# Changing a minibinder against inorganic pyrophosphatase

The surface covered by the binder in this study lay on inorganic pyrophosphatase from Caulobacter vibrioides, across a set of strands and the loops and helices beside them. The binder was a helical miniprotein of 64 residues. None of the designs was made or assayed, so every structure and binding effect here is a prediction.

Target sequence: MDLSKIAVGVNPPYDLNAIIEIPQGGEPVKYEIDKESGALMVDRFLHTAMFYPANYGFIPHTLADDGDPADIMVVGPTPVVPGAIIRCRPIGTLMMVDEAGSDEKILAVPVDKLHPFYTGVTSWRDLPTILTEQIAHFFQHYKDLEKGKSTKISGWADPDETAEIIRTAIKRYNESY

Starting binder: GVEEVLAELRRLIRQPRTTSTEAFDASRYAKDYIRDNPVTKAEFDELVALRQQLYAKVERQRRQ

The predicted pose of the binder on its target:
Amino acid sequence: MDLSKIAVGVNPPYDLNAIIEIPQGGEPVKYEIDKESGALMVDRFLHTAMFYPANYGFIPHTLADDGDPADIMVVGPTPVVPGAIIRCRPIGTLMMVDEAGSDEKILAVPVDKLHPFYTGVTSWRDLPTILTEQIAHFFQHYKDLEKGKSTKISGWADPDETAEIIRTAIKRYNESY
Amino acid sequence: GVEEVLAELRRLIRQPRTTSTEAFDASRYAKDYIRDNPVTKAEFDELVALRQQLYAKVERQRRQ
Repeated sequence: MDLSKIAVGVNPPYDLNAIIEIPQGGEPVKYEIDKESGALMVDRFLHTAMFYPANYGFIPHTLADDGDPADIMVVGPTPVVPGAIIRCRPIGTLMMVDEAGSDEKILAVPVDKLHPFYTGVTSWRDLPTILTEQIAHFFQHYKDLEKGKSTKISGWADPDETAEIIRTAIKRYNESY
Repeated sequence: GVEEVLAELRRLIRQPRTTSTEAFDASRYAKDYIRDNPVTKAEFDELVALRQQLYAKVERQRRQ
């Protein structure tokens, strides 16, 4: 995979690409795509037995505060294989903090062209409450058995705030490269 | 300084109503402050707690 050739999307921050690293419902293996080689790497085996509640990856050509691309979760009717690029609509952001500062997880749904199941979902508030609770619960606890790691969930940002988070990450990337 | 950031979060928590935009803006300012400046563990823990309270307040207001 040549990451340099994968655009942010057709209409960022509203209609954009997510590169999936970890499938929804996936085994507790933290896969990461190496940004230089494009290879799918095992970063580590999670110490918990929890499964990822959504397809998890990153938005290409973005730069978060921590120097990595912006993290994104894409819910879907089925798991998405690692390395797949899925066109999606951001609908909210899980606002988290750790010892280094804020850690933000963007939540998105597939665009209607891919499947009509999420038609009419414009906000994280439009998803079943148990699903958004599962996502928050996973990220609050998935590192509990790992020494020196902690996460606190602050809450969910709405779509307008999510758009601003994405714009900032795109701008930061463009100013750095 | 950090005292100003804490005071603004507390002000938004205490005022009668707080908008989602106000909560987001204050939370982002606090994030930027932590990124750019050293804070003590006590200050960091308080910032985290106040951000959580602020988002919880906004959510309660939406249900009223």

Each mutant was built on the best design so far, called the baseline, and compared with it.

## 1. Phenylalanine 24 to arginine, arginine 62 to glutamine

The starting binder had no reliable docked position, so neither its Phe24 (helix 2) nor its Arg62 (helix 3) had assignable contacts. With both changes installed, it was predicted to be an equally poor binder. Its placement stayed uncertain, and the changes were dropped.

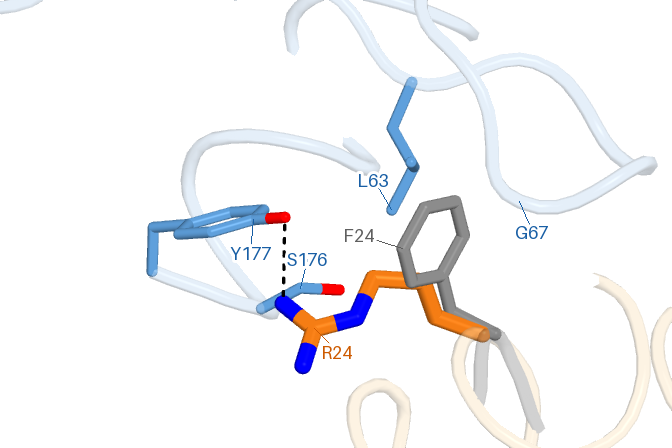
Phenylalanine 24 (gray) to arginine (orange), with the old binder overlaid on the new pose and target Leu63, Gly67, Ser176 and Tyr177 in blue. These views use one predicted model apiece and draw its polar contacts as dashes; a bond that most other predictions lack is treated as absent in the text.

## 2. Phenylalanine 24 to histidine, glutamine 52 to aspartate

Like Phe24, the binder's Gln52 in helix 3 had no established partner. Computed affinity showed no departure from the poor baseline. No dependable pose emerged, and neither change was kept.

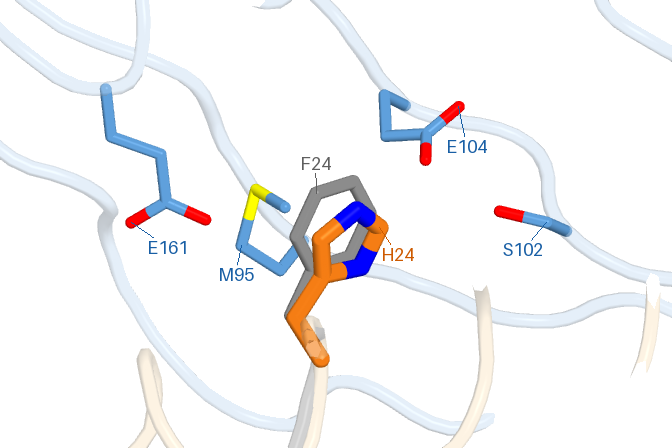
Phenylalanine 24 to histidine, with the old binder overlaid on the new pose, beside target Met95, Ser102, Glu104 and Glu161.

## 3. Arginine 35 to glutamate

This change reversed a charge in helix 2 of the still unplaced binder. Predicted affinity held at its low level. The pose remained unresolved, and the baseline stood.

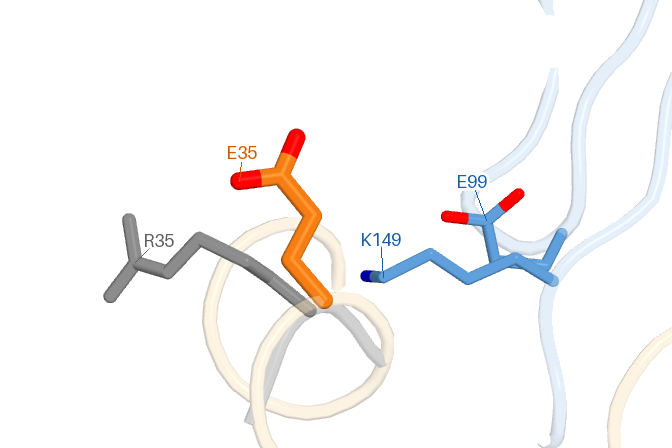
Arginine 35 to glutamate, with the old binder overlaid on the new pose, beside target Glu99 and Lys149.

## 4. Serine 20 to lysine, phenylalanine 24 to histidine, arginine 35 to glutamine

All three binder residues lay in helix 2, with their partners undefined. With the changes applied, binding was expected to remain just as poor. There were no trustworthy contacts to interpret, and all three were discarded.

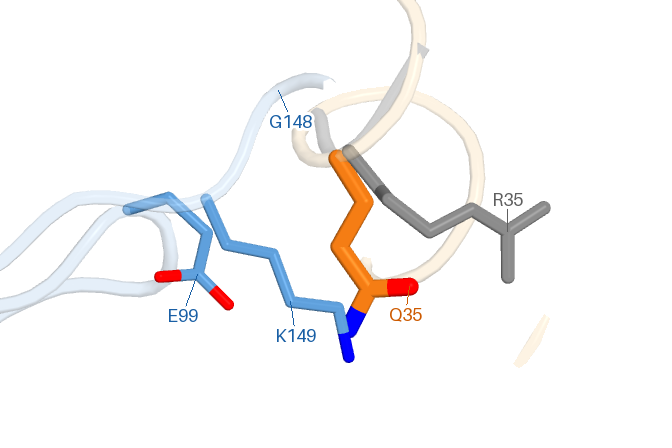
Arginine 35 to glutamine, with the old binder overlaid on the new pose, beside target Glu99, Gly148 and Lys149.

## 5. Phenylalanine 24 to asparagine

When a small amide replaced this binder ring, whose contacts were unknown, predicted binding stayed put. The binder again found no definite placement, so the start remained the baseline.

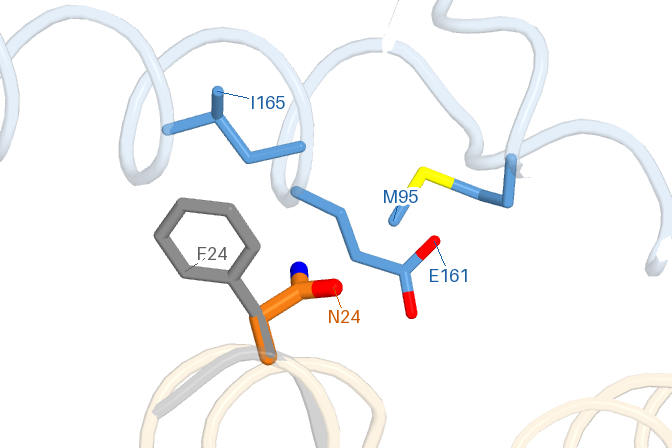
Phenylalanine 24 to asparagine, with the old binder overlaid on the new pose, beside target Met95, Glu161 and Ile165.

## 6. Arginine 51 to methionine

The binder's Arg51, in helix 3, likewise had no defined contacts. On this change, predicted binding went up sharply. The binder now adopted a credible pose, with Met51 against target Ser154. An uncharged, flexible side chain probably suited this strand better than arginine, whose charge is costly to bury. This mutant became the baseline.

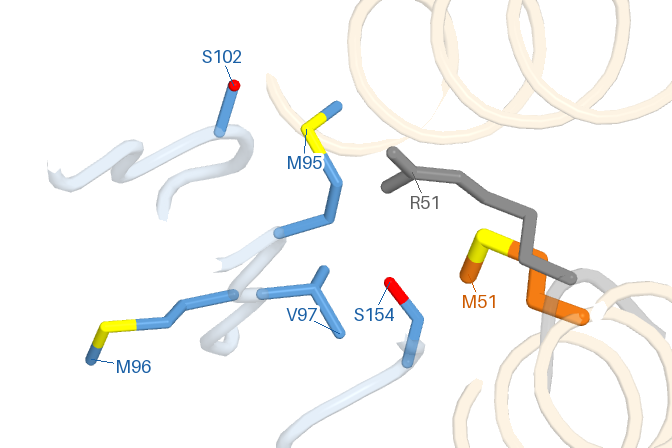
Arginine 51 to methionine, with target Met95, Met96, Val97, Ser102 and Ser154.

## 7. Methionine 51 to serine

Binder Met51 rested on target Ser154. With serine installed, the design was predicted to be an inferior binder. Ser51 only grazed Ser154 and, among other shifts, binder Ser20 lost its hydrogen bond to target Glu161. Position 51 seemed to need nonpolar bulk as well as neutrality, and methionine stayed.

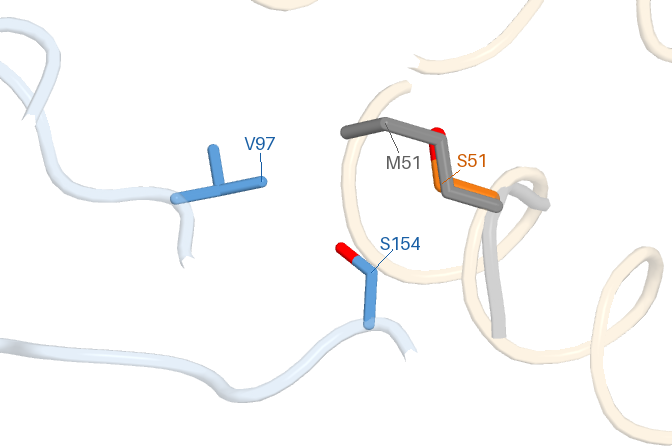
Methionine 51 to serine, with target Val97 and Ser154.

## 8. Lysine 31 to alanine, tyrosine 55 to phenylalanine

Binder Lys31 (helix 2) lay against target Val97 and Ser102, and binder Tyr55 (helix 3) against target Ser154, Gly155 and Trp156. Computed affinity showed a large improvement over the baseline. Ala31 still met Ser102, while Phe55 kept the tyrosine's partners and added target Met95. Losing the hydroxyl may have let the ring settle against nonpolar neighbors, but trimming the lysine could also have helped. Both changes were carried forward.

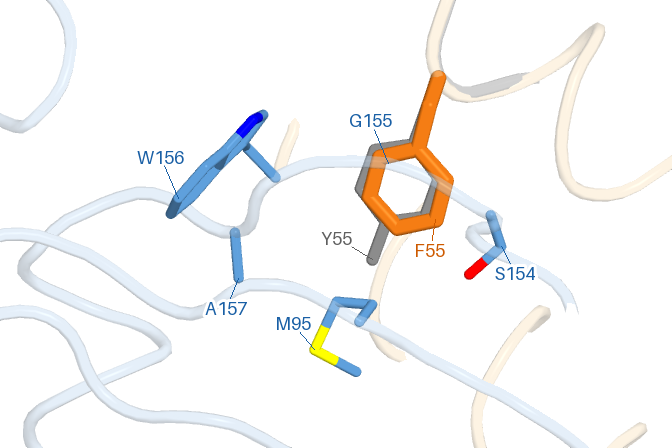
Tyrosine 55 to phenylalanine, with target Met95, Ser154, Gly155, Trp156 and Ala157.

## 9. Leucine 9 to phenylalanine, aspartate 32 to arginine

Binder Leu9 (helix 1) made no lasting contact, while binder Asp32 (helix 2) sat near the like charge of target Asp65. Through these changes, predicted affinity held about steady. Phe9 remained uninvolved and Arg32 only brushed Asp65. Any relief of repulsion may have been offset by contacts lost between binder Ser20 and target Asp158, and between binder Arg28 and target Met95. The baseline stood.

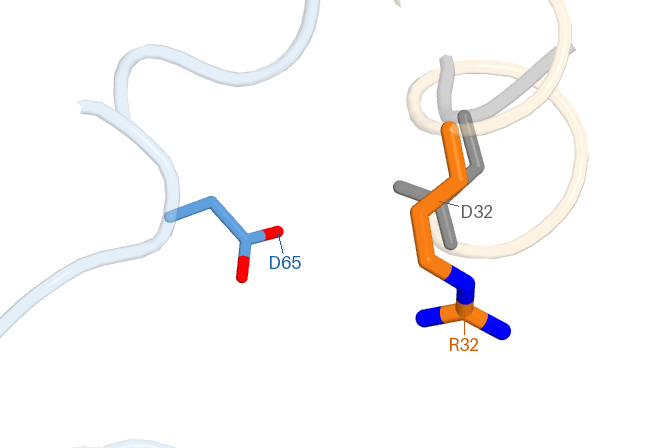
Aspartate 32 to arginine, with target Asp65.

## 10. Phenylalanine 55 to serine

Binder Phe55 covered target Met95, Ser154, Gly155 and Trp156. With serine substituted, modelled binding was greatly reduced. Ser55 scarcely reached the strand, and binder Ser20 and Thr21 lost hydrogen bonds to target Asp158 and Glu161, respectively. The ring apparently steadied the interface beyond its own patch, and it was retained.

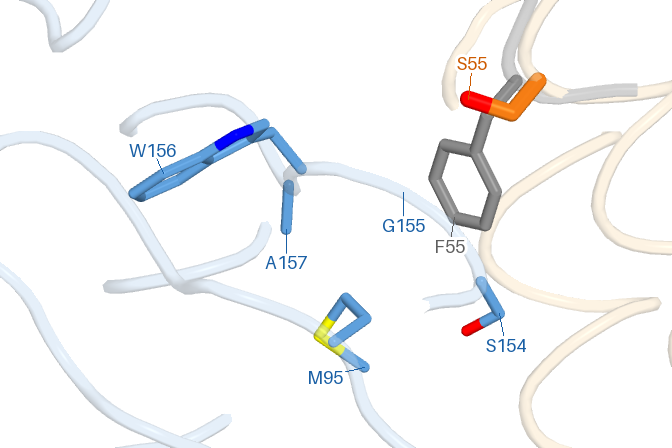
Phenylalanine 55 to serine, with target Met95, Ser154, Gly155, Trp156 and Ala157.

## 11. Serine 20 to arginine

Binder Ser20 hydrogen-bonded to target Asp158 and Glu161. When arginine took its place, predicted binding went down steeply. Arg20 formed salt bridges with both acids and a hydrogen bond to the backbone of target Trp156, but it approached the target's positive Arg125, and binder Thr21 lost its bonds to Glu161. Repulsion and crowding probably outweighed the new pairings. Serine stayed.

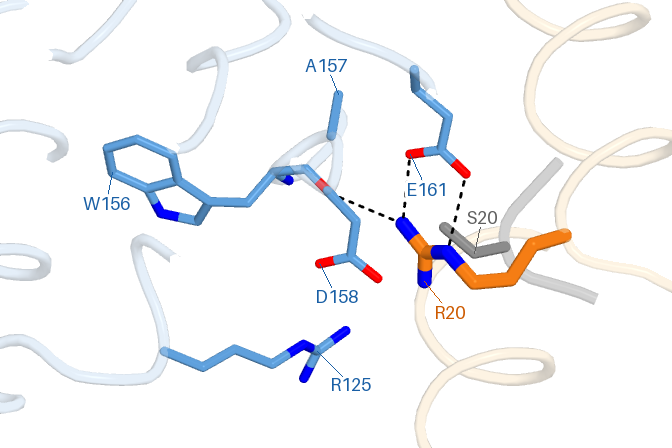
Serine 20 to arginine, with target Arg125, Trp156, Ala157, Asp158 and Glu161.

## 12. Glutamate 59 to glutamine

Binder Glu59, in helix 3, leaned on target Trp124 and formed a salt bridge with target Arg125. On this change, predicted binding stayed roughly level. Gln59 hardly met either residue, but binder Arg62 gained a salt bridge with target Asp158, which perhaps compensated. The change was not kept.

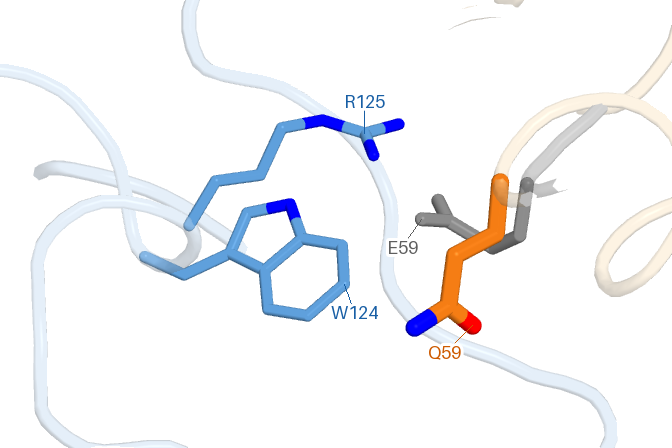
Glutamate 59 to glutamine, with target Trp124 and Arg125.

## 13. Threonine 21 to alanine, phenylalanine 55 to threonine

Binder Thr21 held target Glu161 through backbone and side-chain hydrogen bonds, while binder Phe55 lay across the target strands. With both changes installed, the design was predicted to be a far inferior binder. Ala21 lost those bonds, and Thr55 traded the ring's packing for a hydrogen bond to the backbone of target Ser154. Losing the ring might explain the drop, as in mutant 10, so the alanine's share was unclear. Both changes were dropped.

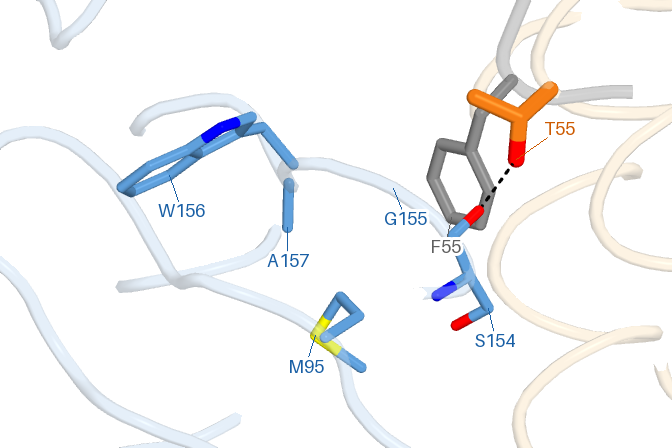
Phenylalanine 55 to threonine, with target Met95, Ser154, Gly155, Trp156 and Ala157.

## 14. Aspartate 25 to arginine, tyrosine 29 to alanine, glutamate 46 to glutamine

Binder Asp25 and Tyr29 (helix 2) and Glu46 (helix 3) had no consistent target contacts. Computed affinity improved over the baseline. Arg25 formed a salt bridge with target Glu164, while Ala29 and Gln46 still lacked partners. The bridge was the likeliest cause, since Asp25 had come near that same acid in mutants 11 to 13, but no mutant isolated it. All three changes were carried forward.

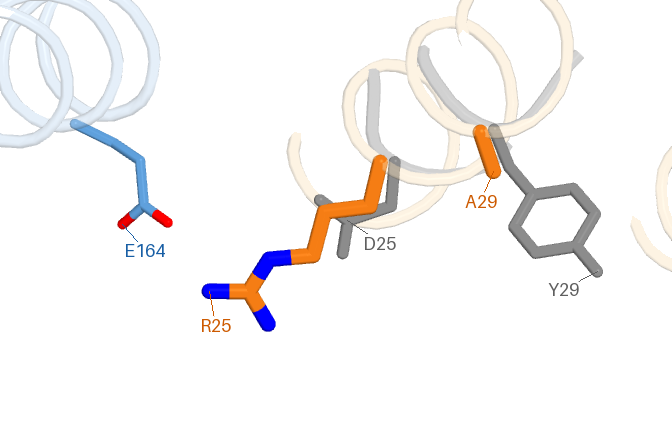
Aspartate 25 to arginine and tyrosine 29 to alanine, with target Glu164.

## 15. Arginine 35 to tyrosine

Binder Arg35 formed a salt bridge with target Asp65 and lay against target Ala100. With tyrosine substituted, binding was expected to be reduced. Tyr35 merely skimmed those loops, and binder Ser20 lost its hydrogen bond to target Glu161. In this pose the site probably favored a positive charge, and arginine stayed.

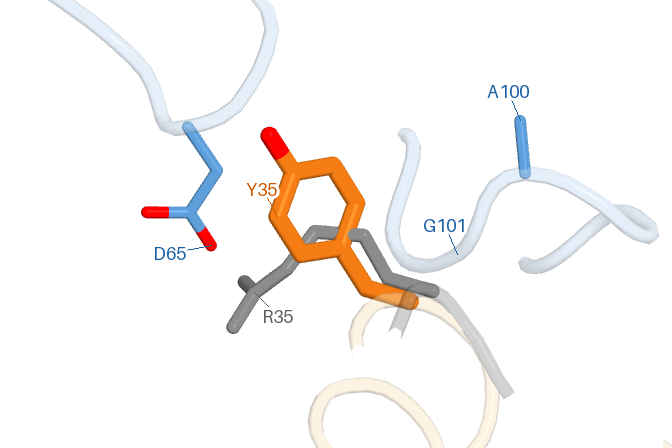
Arginine 35 to tyrosine, with target Asp65, Ala100 and Gly101.

## What the target wanted from a binder

Mutant 14 was the best design, predicted to bind far better than the start and modelled with a confident interface. It carried Arg25, Ala29, Ala31, Gln46, Met51 and Phe55 as its changes.

Final binder: GVEEVLAELRRLIRQPRTTSTEAFRASRAAADYIRDNPVTKAEFDQLVALMQQLFAKVERQRRQ

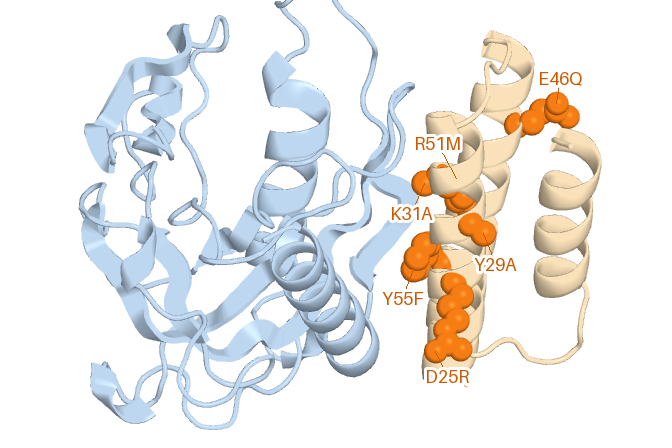
The final complex, with the target pale blue, the binder pale orange and side chains that differ from the start as orange spheres.

On binder helix 3, the predictions favored nonpolar bulk against the target strands: methionine at 51 over Ser154, and phenylalanine at 55 over Met95 and Ser154 to Trp156. The charge at binder position 59 appeared dispensable.

On binder helix 2, they favored partners for the target's acids. Small hydroxyl side chains at 20 and 21 suited the Asp158 and Glu161 patch, while arginines at 25 and 35 paired with Glu164 and Asp65. Binder Arg28 also paired with target Glu104, and binder Phe24 covered target Met95 and Ile165, though neither was varied once a pose was established.

The predictions argued against small polar residues at binder positions 51 and 55, arginine at 51 and tyrosine at 35. They also disfavored arginine at 20, where new salt bridges came at the expense of neighboring hydrogen bonds.